User: The target is a DUF4258 domain-containing protein from Mycobacteriales, possibly just one domain of it: MTTLIIRGHPRRRMSQRGITEADILSALRACLLHRPGEDDALVHEGRVSARVLIVVTVERSCTGTLTIKTAMWK

The starting binder is a nanobody: QVQLQESGGGLVQAGGSLRLSCAVSGSISGILYTGWYRQAPGKQREFVASINVVGEIPYRDSVKGRFTISRDNAKNTVYLQMNSLKPEDTAVYYCNALKLLSASTLILVLYWGQGTQVTVSS

Predicted complex (target, then binder):
Amino acid sequence: MTTLIIRGHPRRRMSQRGITEADILSALRACLLHRPGEDDALVHEGRVSARVLIVVTVERSCTGTLTIKTAMWK
Amino acid sequence: QVQLQESGGGLVQAGGSLRLSCAVSGSISGILYTGWYRQAPGKQREFVASINVVGEIPYRDSVKGRFTISRDNAKNTVYLQMNSLKPEDTAVYYCNALKLLSASTLILVLYWGQGTQVTVSS
């Protein structure tokens, strides 16, 4: 995956919710829970400072590369 | 590329113990967590336990107190010690790892092992 940018609705929704790329990275590094979702999605709940961020990733094709589908504060 | 190799599965009587191993090799820099999932026949794959880069260890509620995940950094191996096994723990157990390839573009890769069968007889 060369340049995979969160596009369209998910990017706008995360910006409206005050979620930065740094927040997403912090949550993945301090992941407190992860589980499978629909269509090869993974749902992560991770600590960002005193809050918990939910990050949903989806697998792109057969490469194992993930893209951010959505993120929201718990 | 990261390679994950599970081992340690088998047939055990209820109340018994097994230790699963997940040997992690290849380009392991950037792994954010390594964990275990399981899938029983006719059911969806479910989370069991994981250990993240900051040392936190979440468990599925139904295995808390019976299963223990640990990591040997010298061997790049993650273990799942399974005690007080029940027939409901019967499943194929999969190791996985989430790796960050690029923080600036938020590129992530999820790797899966091939799975190891655990069968708990009553």
């Amino acid at each position: 995956m060369t340049t995979l940018i969160i596009r369209g609705h998910p990017r706008r929704r995360m910006s409206q919710r005050g979620i930065t790329e740094a927040d997403i990275l912090s949550a993945l590094r301090a992941c407190l829970l992860h589980r499978p979702g629909e269509d090869d999605a993974l749902v992560h709940e991770g600590r960002v400072s005193a809050r918990v961020l939910i990050v949903v990733t989806v697998e792109r094709s057969c490469t194992g590369t993930l893209t951010i589908k959505t993120a929201m504060w718990k | 590329q990261v390679q994950l190799q599970e081992s340690g599965g088998g047939l055990v009587q209820a109340g018994g113990s097994l230790r699963l191993s997940c040997a992690v090799s290849g380009s392991i820099s950037g792994i954010l967590y390594t964990g275990w999932y399981r899938q029983a026949p006719g059911k969806q794959r479910e989370f069991v336990a994981s250990i993240n880069v900051v040392g936190e260890i979440p468990y599925r509620d139904s295995v808390k107190g019976r299963f223990t995940i640990s990591r040997d950094n010298a061997k790049n191996t993650v273990y799942l010690q399974m005690n007080s096994l029940k027939p409901e723990d019967t499943a194929v157990y999969y190791c996985n790892a989430l790796k960050l390839l690029s923080a600036s573009t938020l590129i992530l890769v999820l790797y899966w092992g091939q799975g190891t069968q655990v069968t708990v007889s009553s």

Where does it sit?

Expert: Against a helix bearing target Leu25, Leu28 and Arg29, and strands bearing target Leu32, His34, Arg47 and Leu66. Numbering is sequential along each chain. All structures and outcomes here are computed by structure prediction, not measured in an assay.

User: Binder Leu110, in CDR3, touches target Leu42 and Leu66, with a backbone hydrogen bond to Gly64. Is L110F predicted to impair binding?

Expert: No; binding is left intact. Phe110 keeps only the target Leu42 contact and is not adopted.

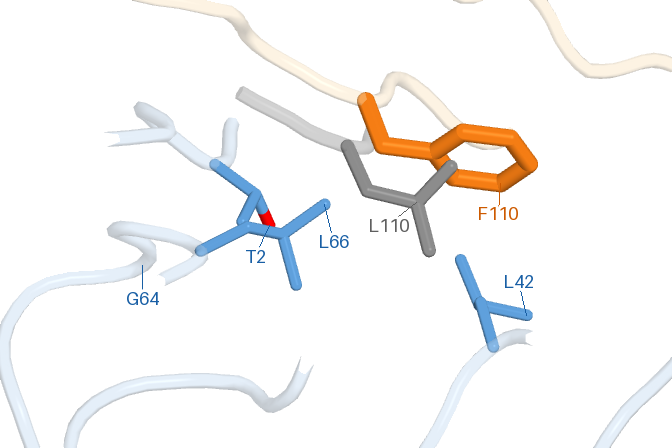
L110F near target Leu42 and Leu66, with the old side chain gray, the new orange and target residues blue. Dashes in these pictures mark polar contacts in a single prediction; some don't hold up in repeat predictions, and the text doesn't count them.

User: Binder Glu56 forms a salt bridge with target Arg47, Ala103 grazes target Leu25, and Ile107 grazes target Thr65. True or false: E56D, A103R and I107E together would cost predicted binding.

Expert: False; it gains, and all three carry forward. Asp56 keeps the bridge and adds target Leu32, Arg103 leans on target Leu25, and Glu107 brushes the target's N-terminus. Their contributions are not separated.

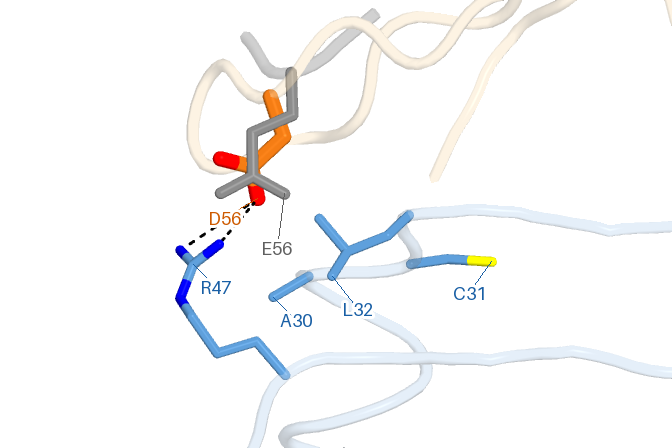
E56D near target Leu32 and Arg47.

User: Binder Arg103 rests on target Leu25. Is R103I a predicted improvement or regression?

Expert: Neither; it performs on par, so arginine stays. Ile103 also touches target Leu25, though binder Leu100 and Leu106 lose it. The charge seems dispensable.

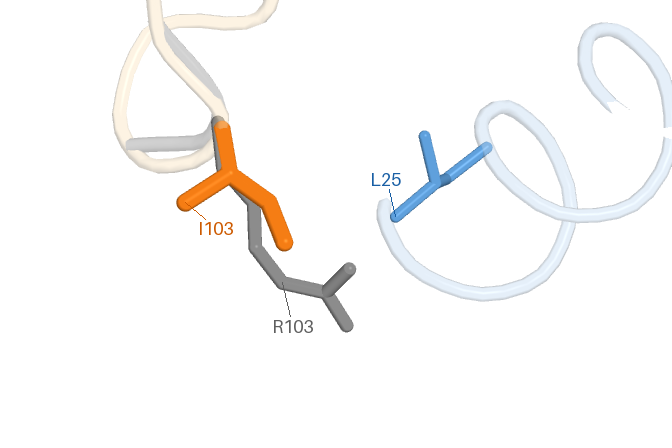
R103I near target Leu25.

User: Binder Val54 touches target Ala30, and Asp56 meets target Leu32 and Arg47. Does V54I with D56S impair predicted binding?

Expert: Yes, it is impaired. Ile54 retains its contact, but Ser56 loses the salt bridge, a plausible cause. Binder Arg103 also nears the like-charged target Arg29.

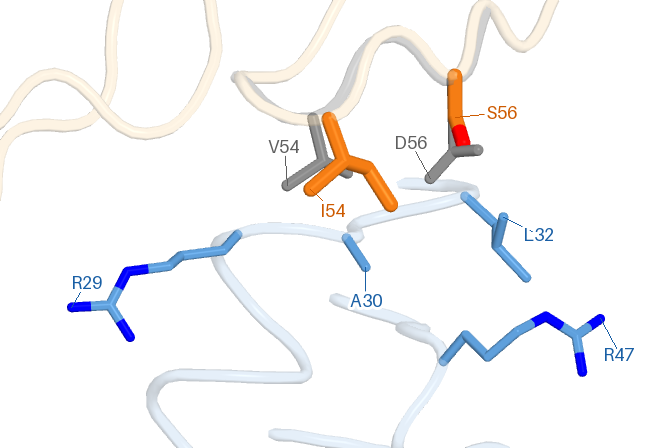
V54I and D56S near target Ala30 and Arg47.

User: Binder Leu32 touches target Leu28 and Arg29. Binder Asn52 touches target Arg29 and Ala30 and hydrogen-bonds to the Cys31 backbone. True or false: L32Y with N52H would cost predicted binding.

Expert: True, much is lost, and no reliable pose emerges. Either ring might crowd this patch.

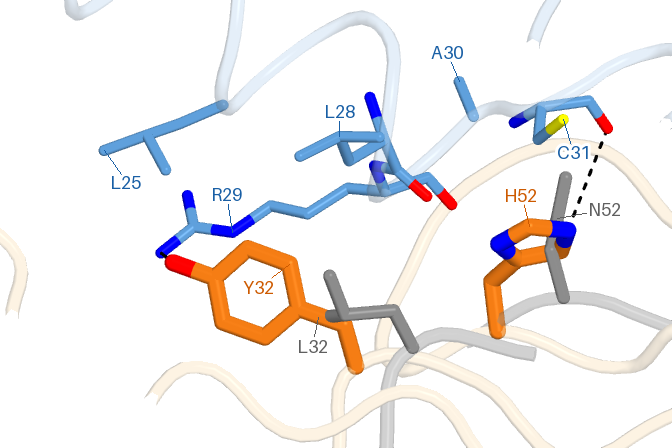
L32Y and N52H near target Leu28, Arg29 and Cys31.

User: Binder Val54 contacts target Ala30, and Leu110 contacts target Leu42 and Leu66. Is V54W with L110F a predicted improvement or regression?

Expert: A large regression, with uncertain placement. L110F was tolerated earlier, so suspicion falls on tryptophan's bulk.

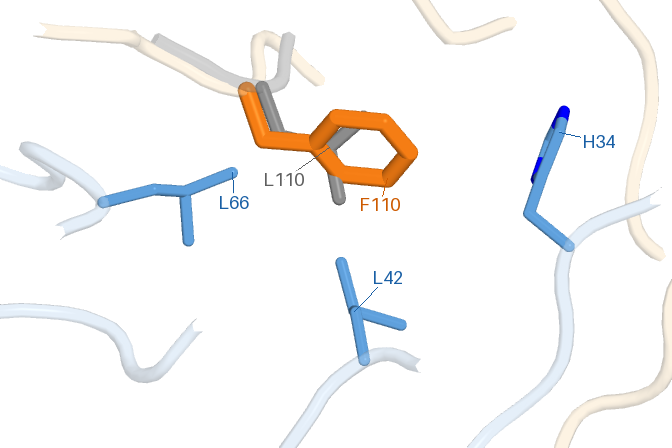
L110F near target His34, Leu42 and Leu66.

User: Binder Asp56 meets target Leu32 and Arg47. Does D56A alone impair predicted binding?

Expert: Yes. Ala56 only skims target Cys31 and Leu32, suggesting that an acid facing target Arg47 matters.

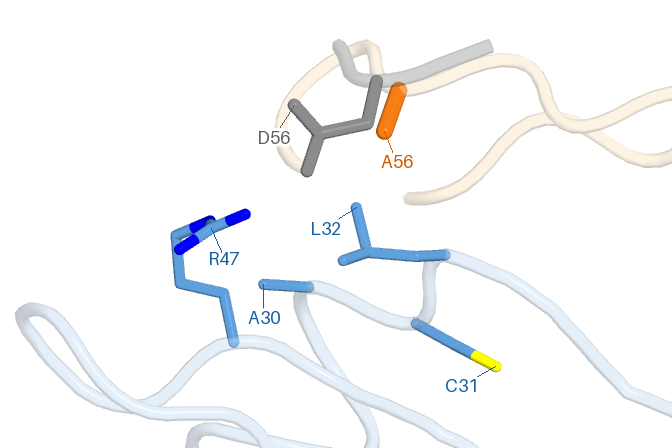
D56A near target Leu32 and Arg47.

User: Binder Glu107 brushes the target's N-terminus and Thr65. True or false: E107R would cost predicted binding.

Expert: False; binding is retained at a similar level, and glutamate stays. Arg107 just grazes target Thr65, so charge seems unimportant here.

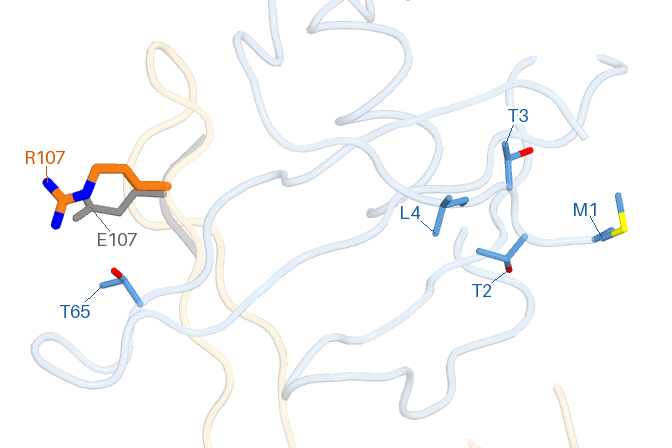
E107R near the target's N-terminus and Thr65.

User: Binder Leu110 touches target Leu42 and Leu66. Is L110F a predicted improvement or regression over the best design so far?

Expert: An improvement, and it carries forward. Phe110 lies against target His34 and Leu42. Binder Tyr33 trades target His44 for Leu32 and Leu33, and binder Ser50 hydrogen-bonds to the target Leu32 backbone. Unlike in the first step, the ring reaches target His34, which may explain the gain.

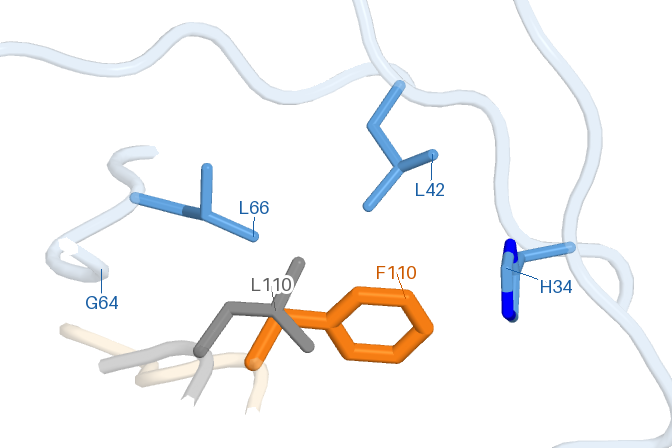
L110F near target His34 and Leu42.

User: Binder Tyr33 covers target Cys31 through His34, Leu98 touches target Cys31 and His44, and Glu107 skims target Thr65 through Thr67. Do Y33R, L98M and E107Q impair predicted binding?

Expert: Yes, severely, leaving no dependable pose. Losing the tyrosine's broad packing is a plausible cause, but it is not isolated.

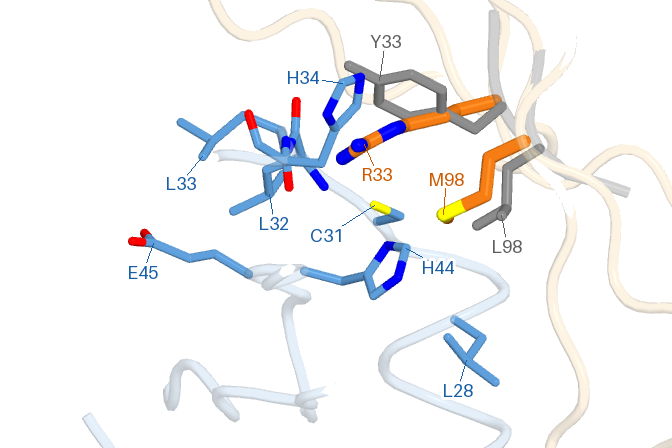
Y33R and L98M, overlaid on the earlier pose, near target Cys31, His34 and His44.

User: Binder Asp56 meets target Leu32 and Arg47, Val109 grazes target Gly64 and Thr65, and Phe110 touches target His34 and Leu42. True or false: D56E, V109Y and F110L would cost predicted binding.

Expert: True, binding is lost. Tyr109 settles against target Gly64 and Thr65, but Glu56 keeps only its salt bridge, Leu110 leaves target His34, and binder Tyr33 returns to target His44. Undoing earlier packing probably outweighs the added contact.

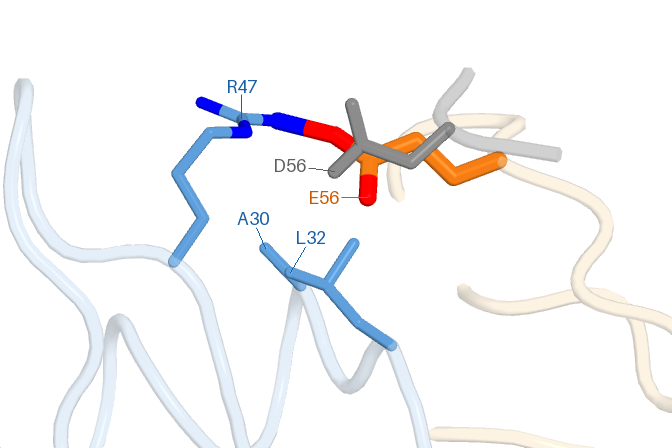
D56E near target Leu32 and Arg47.

User: Binder Leu98 touches target Cys31 and His44, while Ser104 has no lasting contact. Is L98G with S104D a predicted improvement or regression?

Expert: A large regression, without a trustworthy pose. Glycine may leave a cavity or loosen CDR3, though the aspartate could contribute.

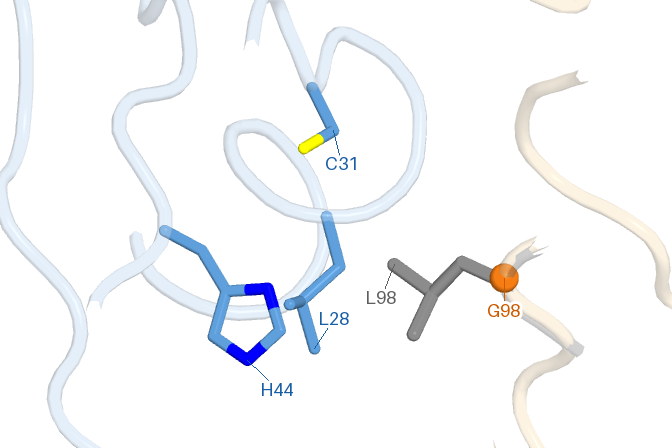
L98G, overlaid on the earlier pose, near target Cys31 and His44.

User: Binder Val54 rests on target Arg29 and Ala30, and Thr105 on target Ile5. Does V54N with T105S impair predicted binding?

Expert: Yes, greatly, and the placement becomes unreliable. Both substitutions remove nonpolar surface, so either could be responsible.

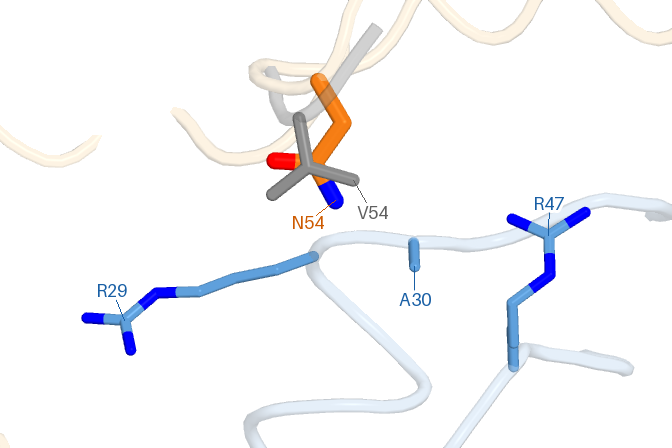
V54N near target Arg29 and Ala30.

User: True or false: V54A alone, at that same contact with target Arg29 and Ala30, would cost predicted binding.

Expert: True, and the loss is large. Ala54 keeps target Ala30 but loses Arg29, suggesting that valine's branched side chain fills this spot better.

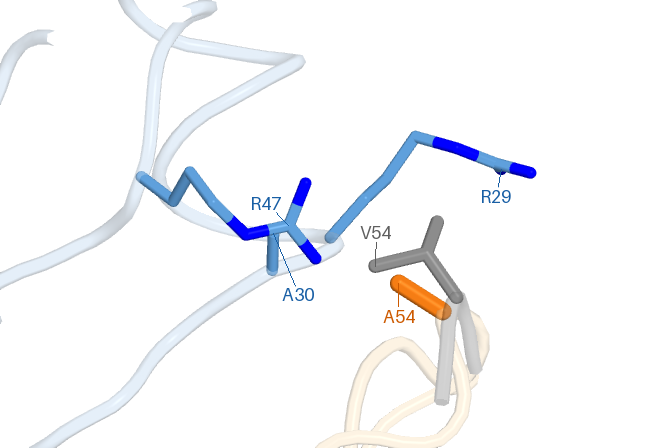
V54A near target Arg29 and Ala30.

User: Binder Thr34 has no lasting target contact, and Val109 grazes target Gly64 and Thr65. Is T34M with V109E a predicted improvement or regression?

Expert: An improvement, and both carry forward. Neither new residue consistently touches the target, so contacts do not explain it.

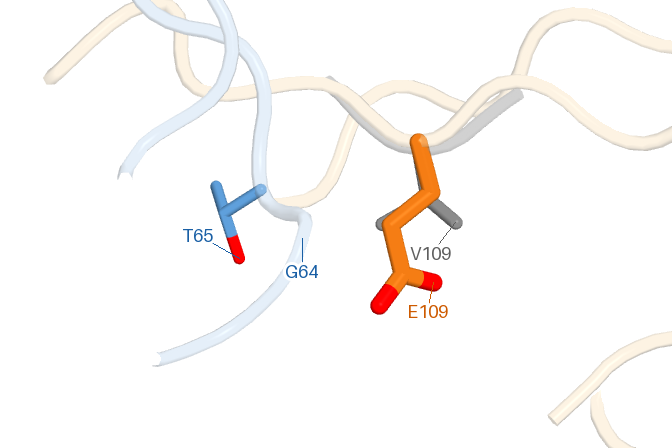
V109E near target Gly64 and Thr65.

User: Binder Val54 touches target Arg29 and Ala30, and Pro58 touches target Leu32. Binder Leu108 contacts target Leu28 and Leu66, pairing backbones with the latter. Do V54Q, P58F and L108Y impair predicted binding?

Expert: Yes, badly, with no convincing pose. All three enlarge packed side chains, so crowding is plausible.

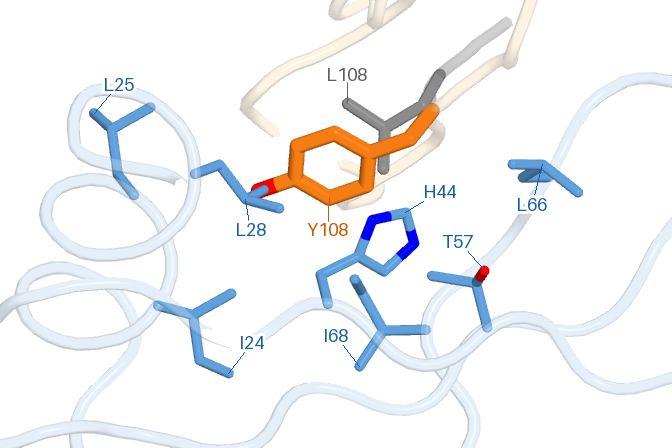
L108Y, overlaid on the earlier pose, near target Leu28 and Leu66.

User: Binder Leu100 lightly touches target Leu25. True or false: L100R would cost predicted binding.

Expert: True, a great deal. Arg100 packs against target Leu25, but the pose shifts: binder Tyr33 loses target Leu32 and Leu33, and binder Ser50 loses its hydrogen bond. The long, charged side chain may displace the binder.

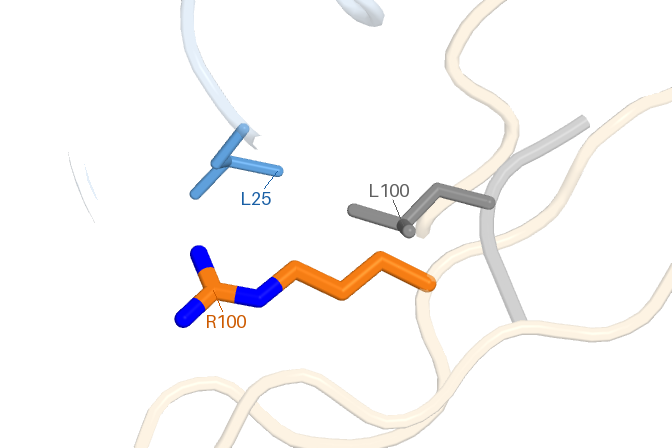
L100R near target Leu25.

User: Binder Leu98 touches target His34, and Leu106 touches target Ile24, Leu25 and Ile68. Is L98M with L106E a predicted improvement or regression?

Expert: A large regression, with the pose unresolved. Burying glutamate among greasy residues is probably costly, though L98M also appears in an earlier large loss.

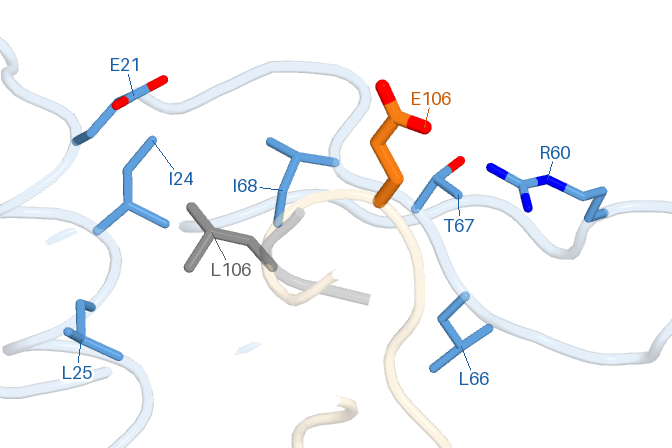
L106E, overlaid on the earlier pose, near target Ile24, Leu25 and Ile68.

User: Which design is best overall?

Expert: The one carrying T34M, E56D, A103R, I107E, V109E and L110F, predicted to bind far better than the start, with a confidently modelled interface: QVQLQESGGGLVQAGGSLRLSCAVSGSISGILYMGWYRQAPGKQREFVASINVVGDIPYRDSVKGRFTISRDNAKNTVYLQMNSLKPEDTAVYYCNALKLLSRSTLELEFYWGQGTQVTVSS

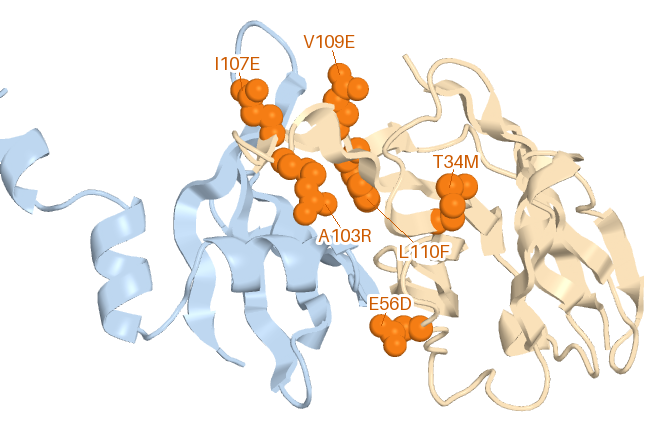
The final complex, with the target pale blue, the binder pale orange and side chains differing from the start as orange spheres.

User: What does this target want from a binder?

Expert: The predictions favor nonpolar packing supported by a few polar contacts. Single substitutions give the clearest evidence: valine at binder position 54 against target Arg29 and Ala30, an acid at 56 facing target Arg47, and phenylalanine at 110 when it reaches target His34.

Combined substitutions suggest keeping binder Leu32, Leu106 and Leu108 on the target's hydrophobic helix and strand residues, Tyr33 and Leu98 by target His34, and Asn52 bonded to the target backbone. Binder positions 103 and 107 appear flexible, although Glu107 pairs with target Arg60 in the final model.

The predictions disfavor shrinking binder Val54, removing the acid at 56 and placing arginine at 100. More tentatively, they disfavor bulky rings at 32, 52, 54, 58 or 108 and charge at 33 or 106.